Nanobody mutations against phytoene synthase

The target is phytoene synthase from an Actinomycetota bacterium.

Target sequence, possibly a single domain: MAHRCGYQSLRWPDSRSSPRPKLPILEPSDAAAFGHARDLGNAFQLTNFLRDINEDLDRGRMYVPQEDLRRFGVDLTTRTCTSQFIELMKFEIDRCRAMYASADLGIAMLPARSARCIRAARTLYSRILERIEAQNYDVFARRASVPTWQKAIVVGRLVVPFGG

Starting nanobody, numbered sequentially rather than by an antibody scheme: QVQLVESGGGLVQAGGSLRLSCAASGSTSGIEKMGWYRQAPGKQRDFLAVISSSGKTTYADSVKGRFTISRDNAKNTAYLQMNSLKVEDTAVYYCAAFEYGDVLIVYWGQGTQVTVSS

Computed backbone of the complex, before any changes:
């Protein structure tokens, strides 16, 4: 699916898990760019959690933060799109969008070739939030997904020569 | 806690210029960065430019050389000077303010329409 863009090779493993003693970690501005990369990873992760609540419950998993569940009075095990659940989802989507907005600043710092692939992934993932909203936040009735034609449009914009 | 008001949008011919303003009010002392985004119909909101309180700027590649962001810290106002406008620049333009603390908070304005006619 994302083979042409090299999305798998552009994962943020380099900033958090990879040994990189030779990288020039020299300035406070580098620390800020590092924070923007973390915000993108956290945004992707939260998007997945919100999309997959029902499927994760089937696997005995609950990734929505327990603190947030308590704050809004939500019991996910009922699998019910209550008014409290809708308010929780709005809260989490707003937080997720703030992280995407911050991530955009970091994407703008990257070389153009690298930025194109990451921007495509960012675009596709954030559309999932729009789909959740379009189905009135009811992820228990239907998993939010990005239509195949939207995926094709985003992938099509990555057709560029290697190099440069 | 923070309110953002955009102004300066409108109709302009291709090749023309517009200057957008975004005034922040309320509890603004925590605002570290201000920026501009835009959203065309049917598209997602796209990043354009950001400026820090120290004046450091970052631009999206699509607008480098045509758009300039600036900031007046005394007025808590950010500006976007848009030159050499193209029909493709037609969108609603949104101001954003970034507050960094224990959690990231992003404030958005209501948006101002920019329409570029050929």
């Amino acid at each position: 699916m994302a083979h042409r863009c090299g999305y798998q090779s552009l994962r943020w493993p380099d900033s958090r898990s990879s040994p990189r003693p030779k990288l020039p970690i020299l300035e406070p501005s580098d620390a800020a760019a590092f924070g923007h990369a973390r915000d993108l990873g956290n945004a992707f992760q939260l998007t997945n959690f919100l999309r997959d609540i029902n499927e994760d419950l089937d696997r005995g998993r609950m990734y929505v933060p327990q603190e947030d569940l308590r704050r809004f009075g939500v019991d996910l095990t009922t699998r019910t799109c209550t008014s409290q659940f809708i308010e929780l989802m709005k809260f989490e989507i707003d937080r997720c969008r703030a992280m995407y907005a911050s991530a955009d600043l970091g994407i703008a710092m990257l070389p153009a070739r690298s930025a194109r692939c990451i921007r495509a992934a960012r675009t596709l993932y954030s559309r999932i939030l729009e789909r959740i909203e379009a189905q009135n936040y009811d992820v228990f009735a239907r998993r939010a997904s990005v239509p195949t034609w939207q995926k094709a449009i985003v992938v099509g914009r990555l057709v560029v020569p290697f190099g440069g | 806690q923070v309110q953002l008001v955009e102004s300066g949008g409108g109709l302009v011919q291709a090749g023309g210029s517009l200057r957008l303003s975004c005034a922040a009010s309320g509890s603004t002392s925590g605002i570290e960065k201000m920026g501009w985004y835009r959203q065309a119909p049917g598209k997602q909101r796209d990043f354009l430019a950001v400026i820090s309180s120290s004046g450091k700027t970052t631009y999206a590649d699509s607008v480098k050389g045509r758009f300039t962001i600036s900031r007046d810290n005394a007025k808590n106002t950010a500006y976007l000077q848009m030159n050499s406008l193209k029909v493709e620049d037609t969108a609603v333009y949104y101001c954003a303010a970034f507050e960094y603390g224990d959690v990231l908070i992003v404030y958005w304005g209501q948006g101002t329409q920019v329409t570029v006619s050929s």

All structures and outcomes here come from computed predictions, not from measurements.

Q: Is complex formation with the target favoured or disfavoured by the nanobody mutations V50I+V106E?

A: Strongly disfavoured, in the prediction. Neither V50 in CDR2 nor V106 in CDR3 has a steady target contact in the starting design, and the variant cannot be placed reliably, so contacts do not explain the result. The starting design remains the parent, the best design so far, on which variants are built.

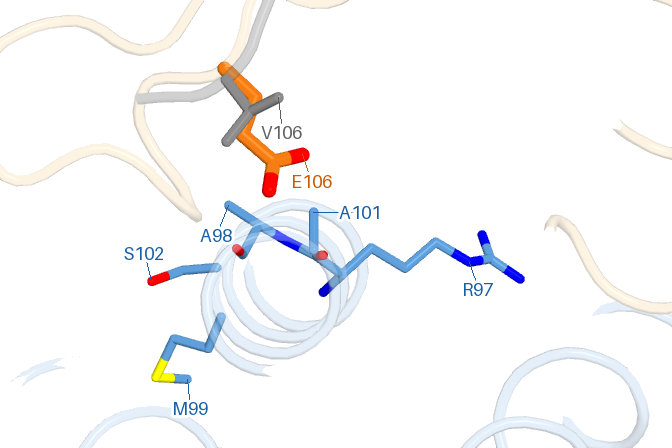
Binder V106E on the parent's pose, with the old side chain grey, the new one orange, and target R97, A98, M99, A101 and S102 blue. These views use one predicted model apiece and draw its polar contacts as dashes; the text follows the consensus of the predictions, so the two can differ.

Q: What is your best estimate: does Y59E+F98R strengthen, weaken or preserve binding?

A: It weakens binding greatly, by this estimate. Aromatic residues in CDR2 and CDR3, neither in steady contact, become charged, and no dependable pose emerges. Losing nonpolar surface may contribute.

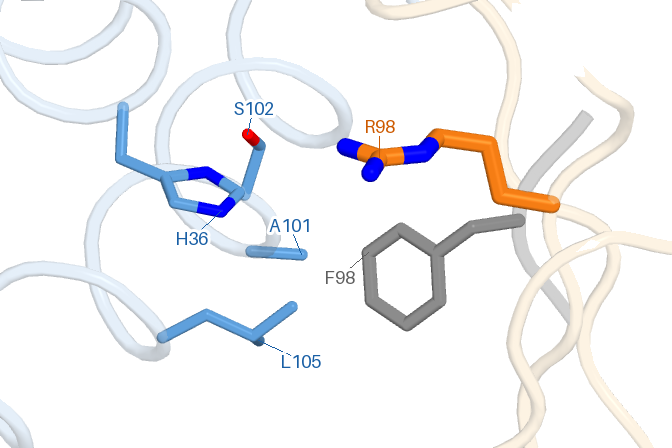
Binder F98R on the parent's pose, with target H36, A101, S102 and L105.

Q: Would L104V+V106Y hurt how this binder sticks to the target?

A: Yes, it is predicted to hurt badly. One CDR3 side chain shrinks while the other gains a large ring. Neither original residue holds a consistent contact and the variant's placement is uncertain, leaving the cause open.

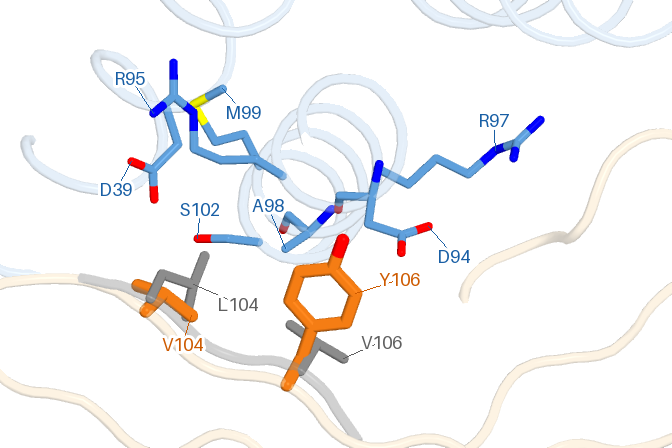
Binder L104V+V106Y on the parent's pose, with target D39, R95, A98, M99 and S102.

Q: Does K33Y+V106F favour or disfavour complex formation?

A: It is predicted to disfavour it heavily. Aromatic rings replace a CDR1 lysine and a CDR3 valine that lack steady target partners. The added bulk yields no trustworthy complex to interpret.

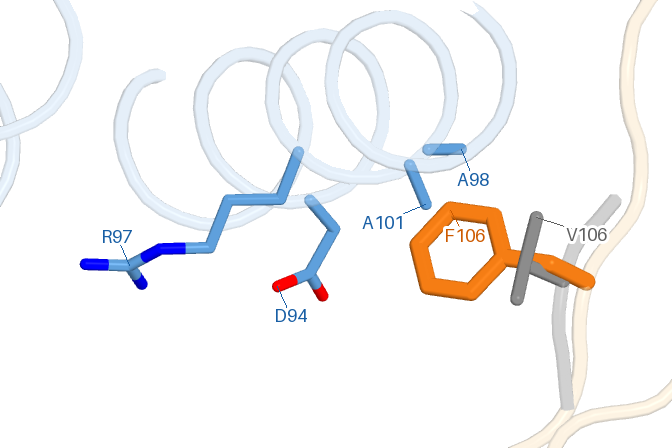
Binder V106F on the parent's pose, with target D94, R97, A98 and A101.

Q: Would you estimate that Y59F+V106S strengthens, weakens or preserves binding?

A: It weakens binding sharply, by this estimate. CDR2 loses a hydroxyl group and CDR3 gains one. With no stable contacts at these positions beforehand and no reliable pose afterwards, neither mutation can be singled out.

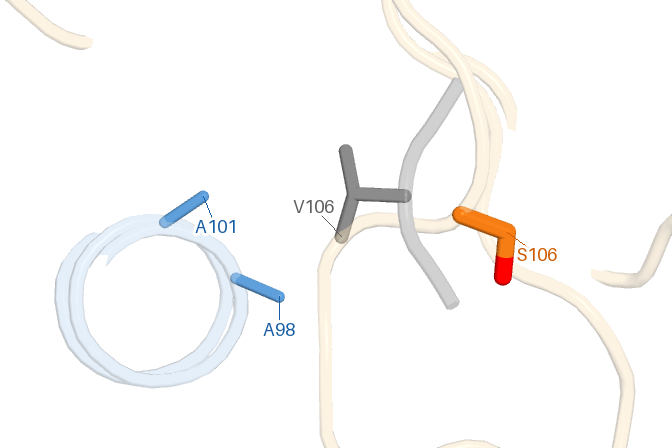
Binder V106S on the parent's pose, with target A98 and A101.

Q: Would V103Y+L104P hurt the binder's hold on the target?

A: No, it is actually predicted to help. The pose shifts, and both CDR3 positions go from lacking steady contacts to joining the interface. Binder Y103 rests against target M99, while binder P104 nestles among target D39, M99 and S102. The binder's unchanged Y100 also comes to lie against target S102 and hydrogen bonds to it.

Proline restricts the backbone, so it may hold the loop in a shape that suits this helical surface, although its effect is not separated from the tyrosine's. This variant becomes the parent.

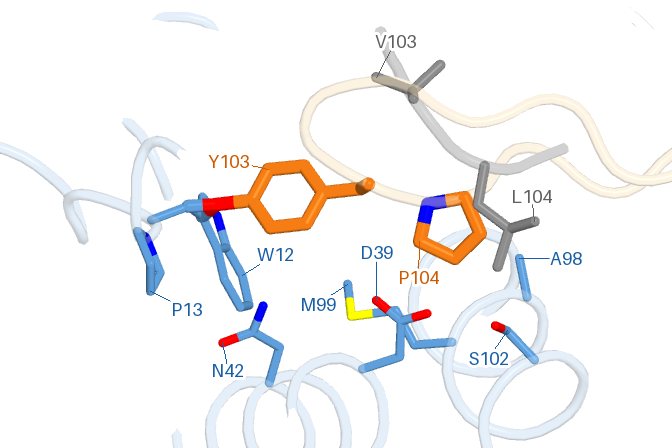
Binder V103Y+L104P, with target W12, D39, A98, M99 and S102.

Q: Is complex formation favoured or disfavoured by D102N+P104L?

A: Strongly disfavoured, as modelled. Binder D102 only grazes target D14, and its replacement has no steady partner. Leucine at binder position 104 merely brushes target D39, A98, M99 and S102, replacing the proline's close fit. The pose moves, parting binder Y100 from target S102 and binder Y103 from target M99. This fits a role for proline in organising the loop, though D102N may contribute.

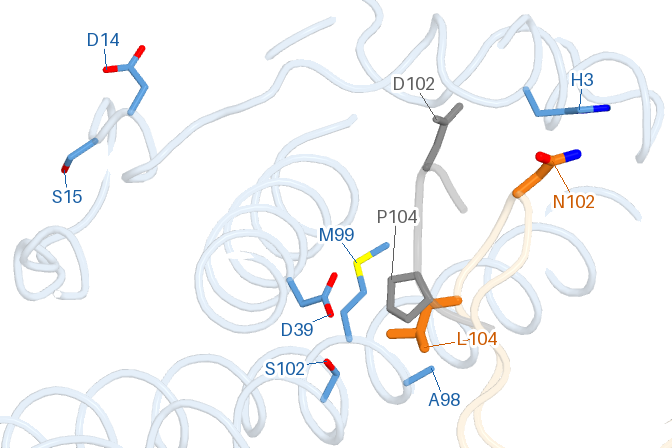
Binder D102N+P104L, with target D14, D39, A98, M99 and S102.

Q: By your best estimate, does V50Y+V106L strengthen, weaken or preserve binding?

A: Predicted binding is much weaker. In this parent, binder V50 lies against target L105 and binder V106 against target A98. Both replacements are larger, and the variant has no convincing pose. Crowding at these nonpolar contacts is one possible reason.

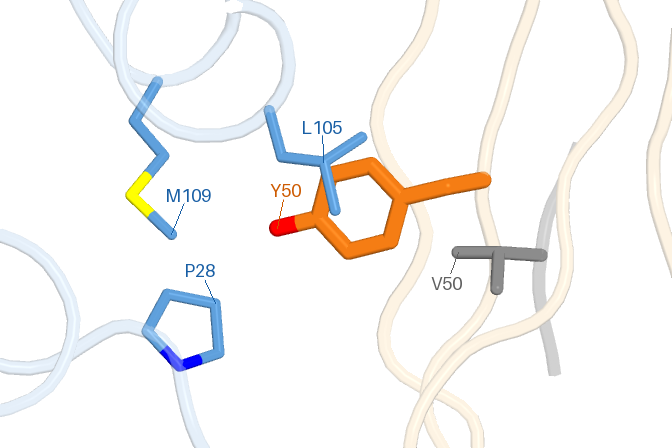
Binder V50Y, with target P28, L105 and M109.

Q: Would Y100F+Y103I hurt how the nanobody sticks?

A: No, it is expected to help. At binder position 100, removing the hydroxyl ends the hydrogen bond and packing with target S102, but the ring keeps target H36 and now meets target L105. At binder position 103, isoleucine lies against target R95, whereas tyrosine meets target M99. Binder F98 also loses contact with target S102.

Phenylalanine plausibly suits a leucine neighbour, and isoleucine may fit along the hydrocarbon stem of arginine. Neither mutation is tested alone, but together they show that a design can improve while giving up a hydrogen bond. This variant becomes the parent, retaining P104.

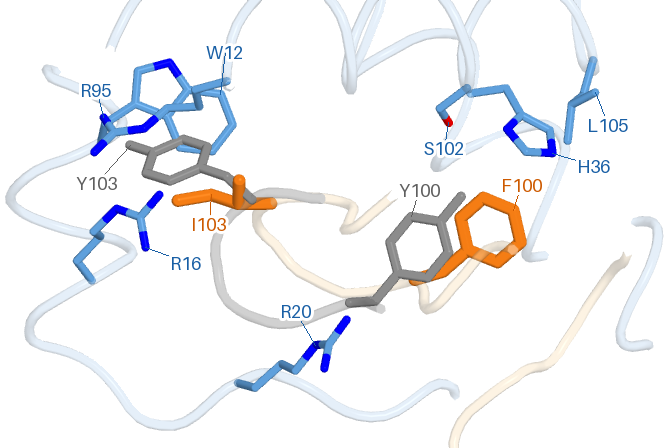
Binder Y100F+Y103I, with target H36, R95, S102 and L105.

Q: Does K56H+V106L favour or disfavour formation of the complex?

A: The prediction disfavours it by a wide margin. In CDR2, binder K56 skims target S29, and histidine keeps no steady contact. Leucine at binder position 106 still meets target A98, as valine does. Elsewhere, binder F98 regains target S102, while the binder's framework W108 loses target A101. The longer leucine may disturb neighbouring packing, but K56H could also matter.

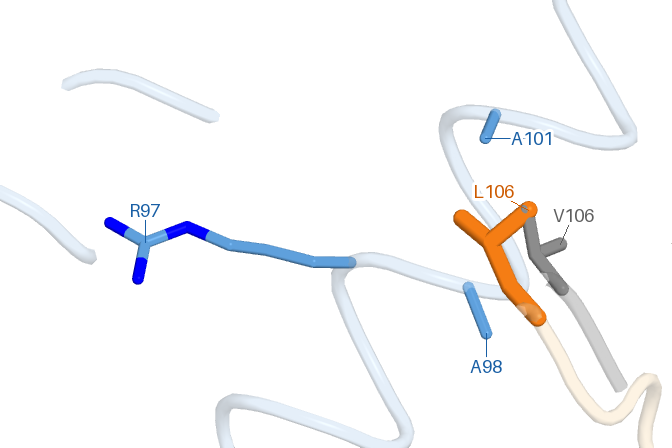
Binder V106L, with target R97, A98 and A101.

Q: Do you estimate that F98K+I103L strengthens, weakens or preserves binding?

A: It weakens binding severely, by this estimate. In the parent, binder F98 covers target A101 and L105, and binder I103 meets target R95. The variant cannot be positioned with confidence. A charged lysine probably suits the alanine and leucine patch poorly, although the altered branching at position 103 cannot be ruled out.

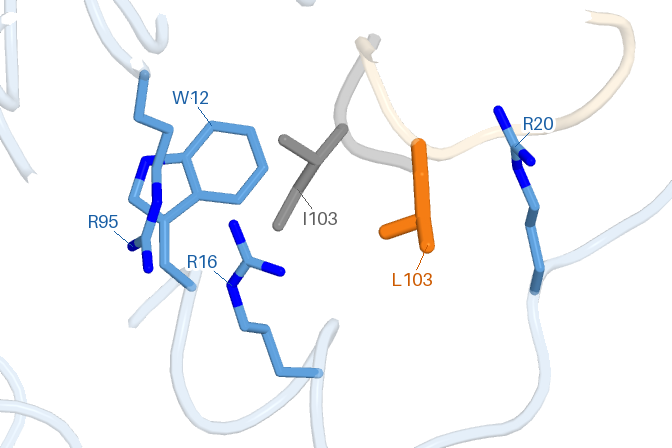
Binder I103L on the parent's pose, with target W12, R16, R20 and R95.

Q: Would F100T+P104L hurt attachment to the target?

A: Yes, it is predicted to hurt a great deal. The small, polar threonine loses the ring's contacts with target H36 and L105. Leucine keeps the proline's partners, target M99 and S102, but exchanges target D39 for A98. The backbone hydrogen bond from binder G101 to target R38 disappears, as does the contact between binder I103 and target R95. The disruption thus seems to spread along CDR3.

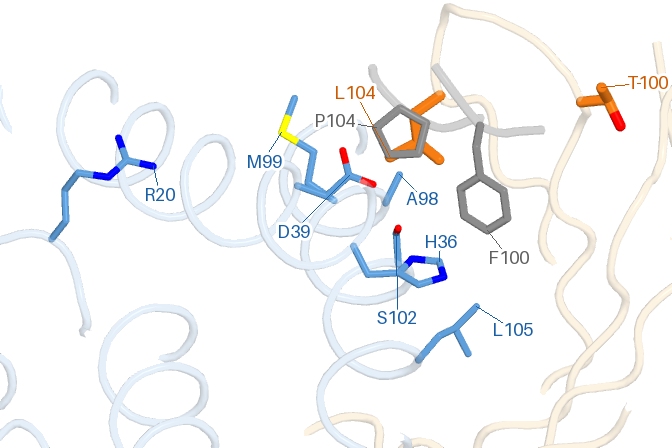
Binder F100T+P104L, with target H36, D39, A98, M99, S102 and L105.

Q: Is complex formation favoured or disfavoured by K56Q+D102Y?

A: Heavily disfavoured, as computed. Binder K56 lightly touches target S29, and binder D102 lightly touches target R38 and D39. Neither replacement holds a steady contact, and the pose shifts. Such faint contacts hardly explain so large a loss, though the removed charges could act over longer distances.

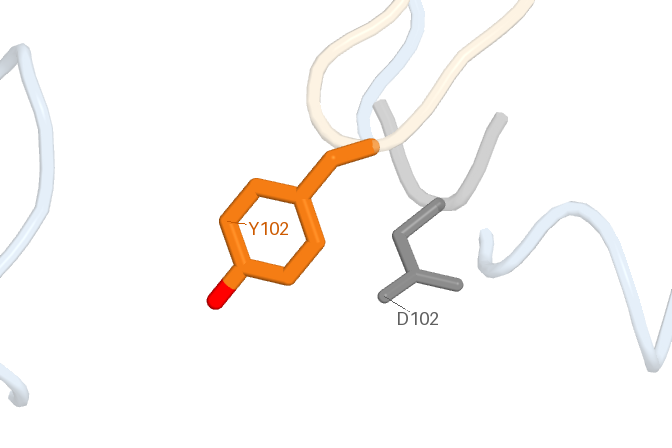
Binder D102Y, with the parent laid onto the variant's pose and no target residue near enough to draw.

Q: What is your estimate for F98S+G101Q: stronger, weaker or unchanged binding?

A: Far weaker, by this estimate, with no reliable pose. Serine removes the ring that covers target A101 and L105. Glutamine replaces the glycine whose backbone hydrogen bonds to target R38. Glycine allows backbone angles that other residues resist, so both packing and loop shape may suffer.

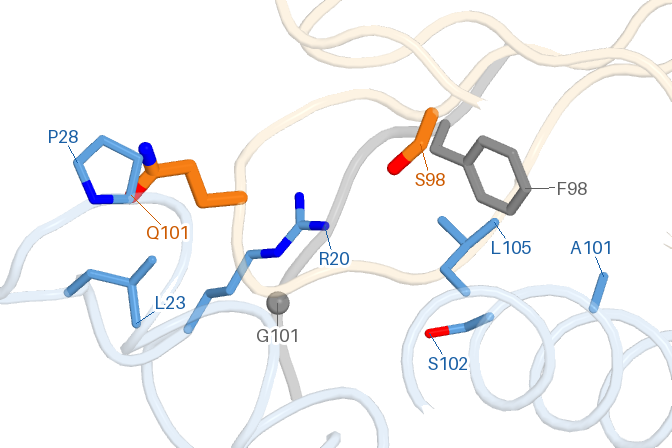
Binder F98S+G101Q on the parent's pose, with target R20, A101, S102 and L105.

Q: Would T58I+D102M hurt how this binder sticks?

A: Yes, it is predicted to hurt substantially. In the parent, binder T58 in CDR2 sits against target A108, and binder D102 grazes target R38 and D39. Both become larger and more hydrophobic, but the resulting complex is too uncertain to show which change is responsible.

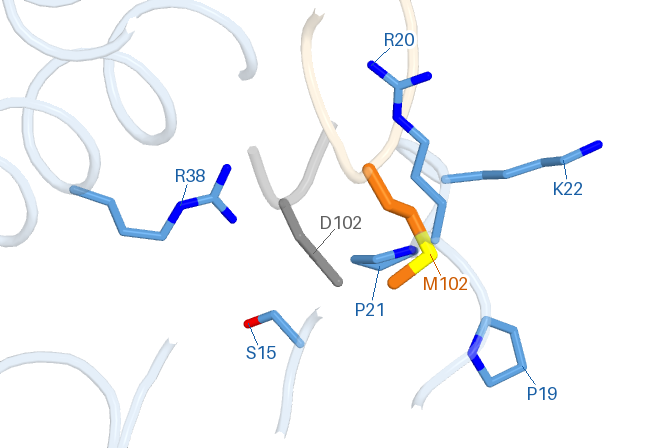
Binder D102M on the parent's pose, with target S15, P19, R20, P21, K22 and R38.

The best design overall comes from V103Y+L104P followed by Y100F+Y103I. It differs from the starting nanobody by Y100F+V103I+L104P and is predicted to be far better, with a confidently modelled interface.

Final sequence: QVQLVESGGGLVQAGGSLRLSCAASGSTSGIEKMGWYRQAPGKQRDFLAVISSSGKTTYADSVKGRFTISRDNAKNTAYLQMNSLKVEDTAVYYCAAFEFGDIPIVYWGQGTQVTVSS

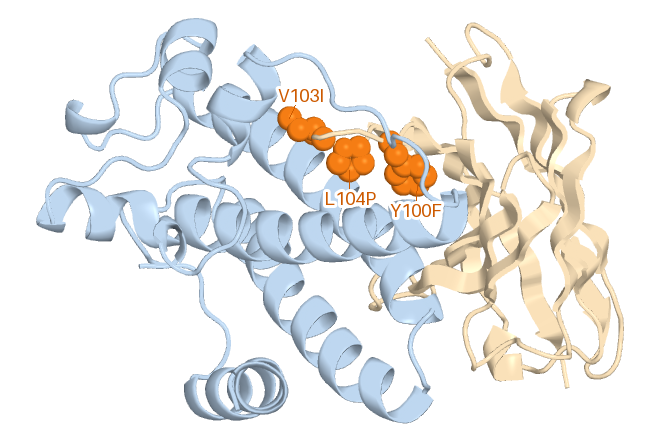
The whole final complex, with the target pale blue, the binder pale orange, and the side chains that differ from the start as orange spheres.

The predictions favour a binder that lays a largely nonpolar CDR3 across the target's helices. Aromatic rings suit binder positions 98 and 100, where both meet target L105, with the first also reaching target A101 and the second target H36. Binder G101 offers its backbone to target R38, and the branched binder I103 lies against target R95. Proline at binder position 104 fits against target D39, M99 and S102, while a compact valine at 106 meets target A98.

CDR2 and the framework extend this surface. The modest side chains of binder V50 and T58 meet target L105 and A108, respectively. Binder F47 spans target D104, L105 and A108, and binder W108 covers target A101. Binder Y37 hydrogen bonds to the backbone of target A101 and rests against target D104, while binder Q44 hydrogen bonds to target S126 and E130 and lies along target R127. These framework roles rest on the modelled structure alone, since no variant changes them.

The predictions argue against charged or small polar replacements for the binder's F98 and F100 rings, a return to leucine at 104, and extra bulk at 50, 58 or 101. They also favour keeping binder V106, along with K56 and D102 despite their faint contacts, because every variant that replaces one of them fares much worse. All mutations are tested in pairs, so each of these single-position preferences remains an inference.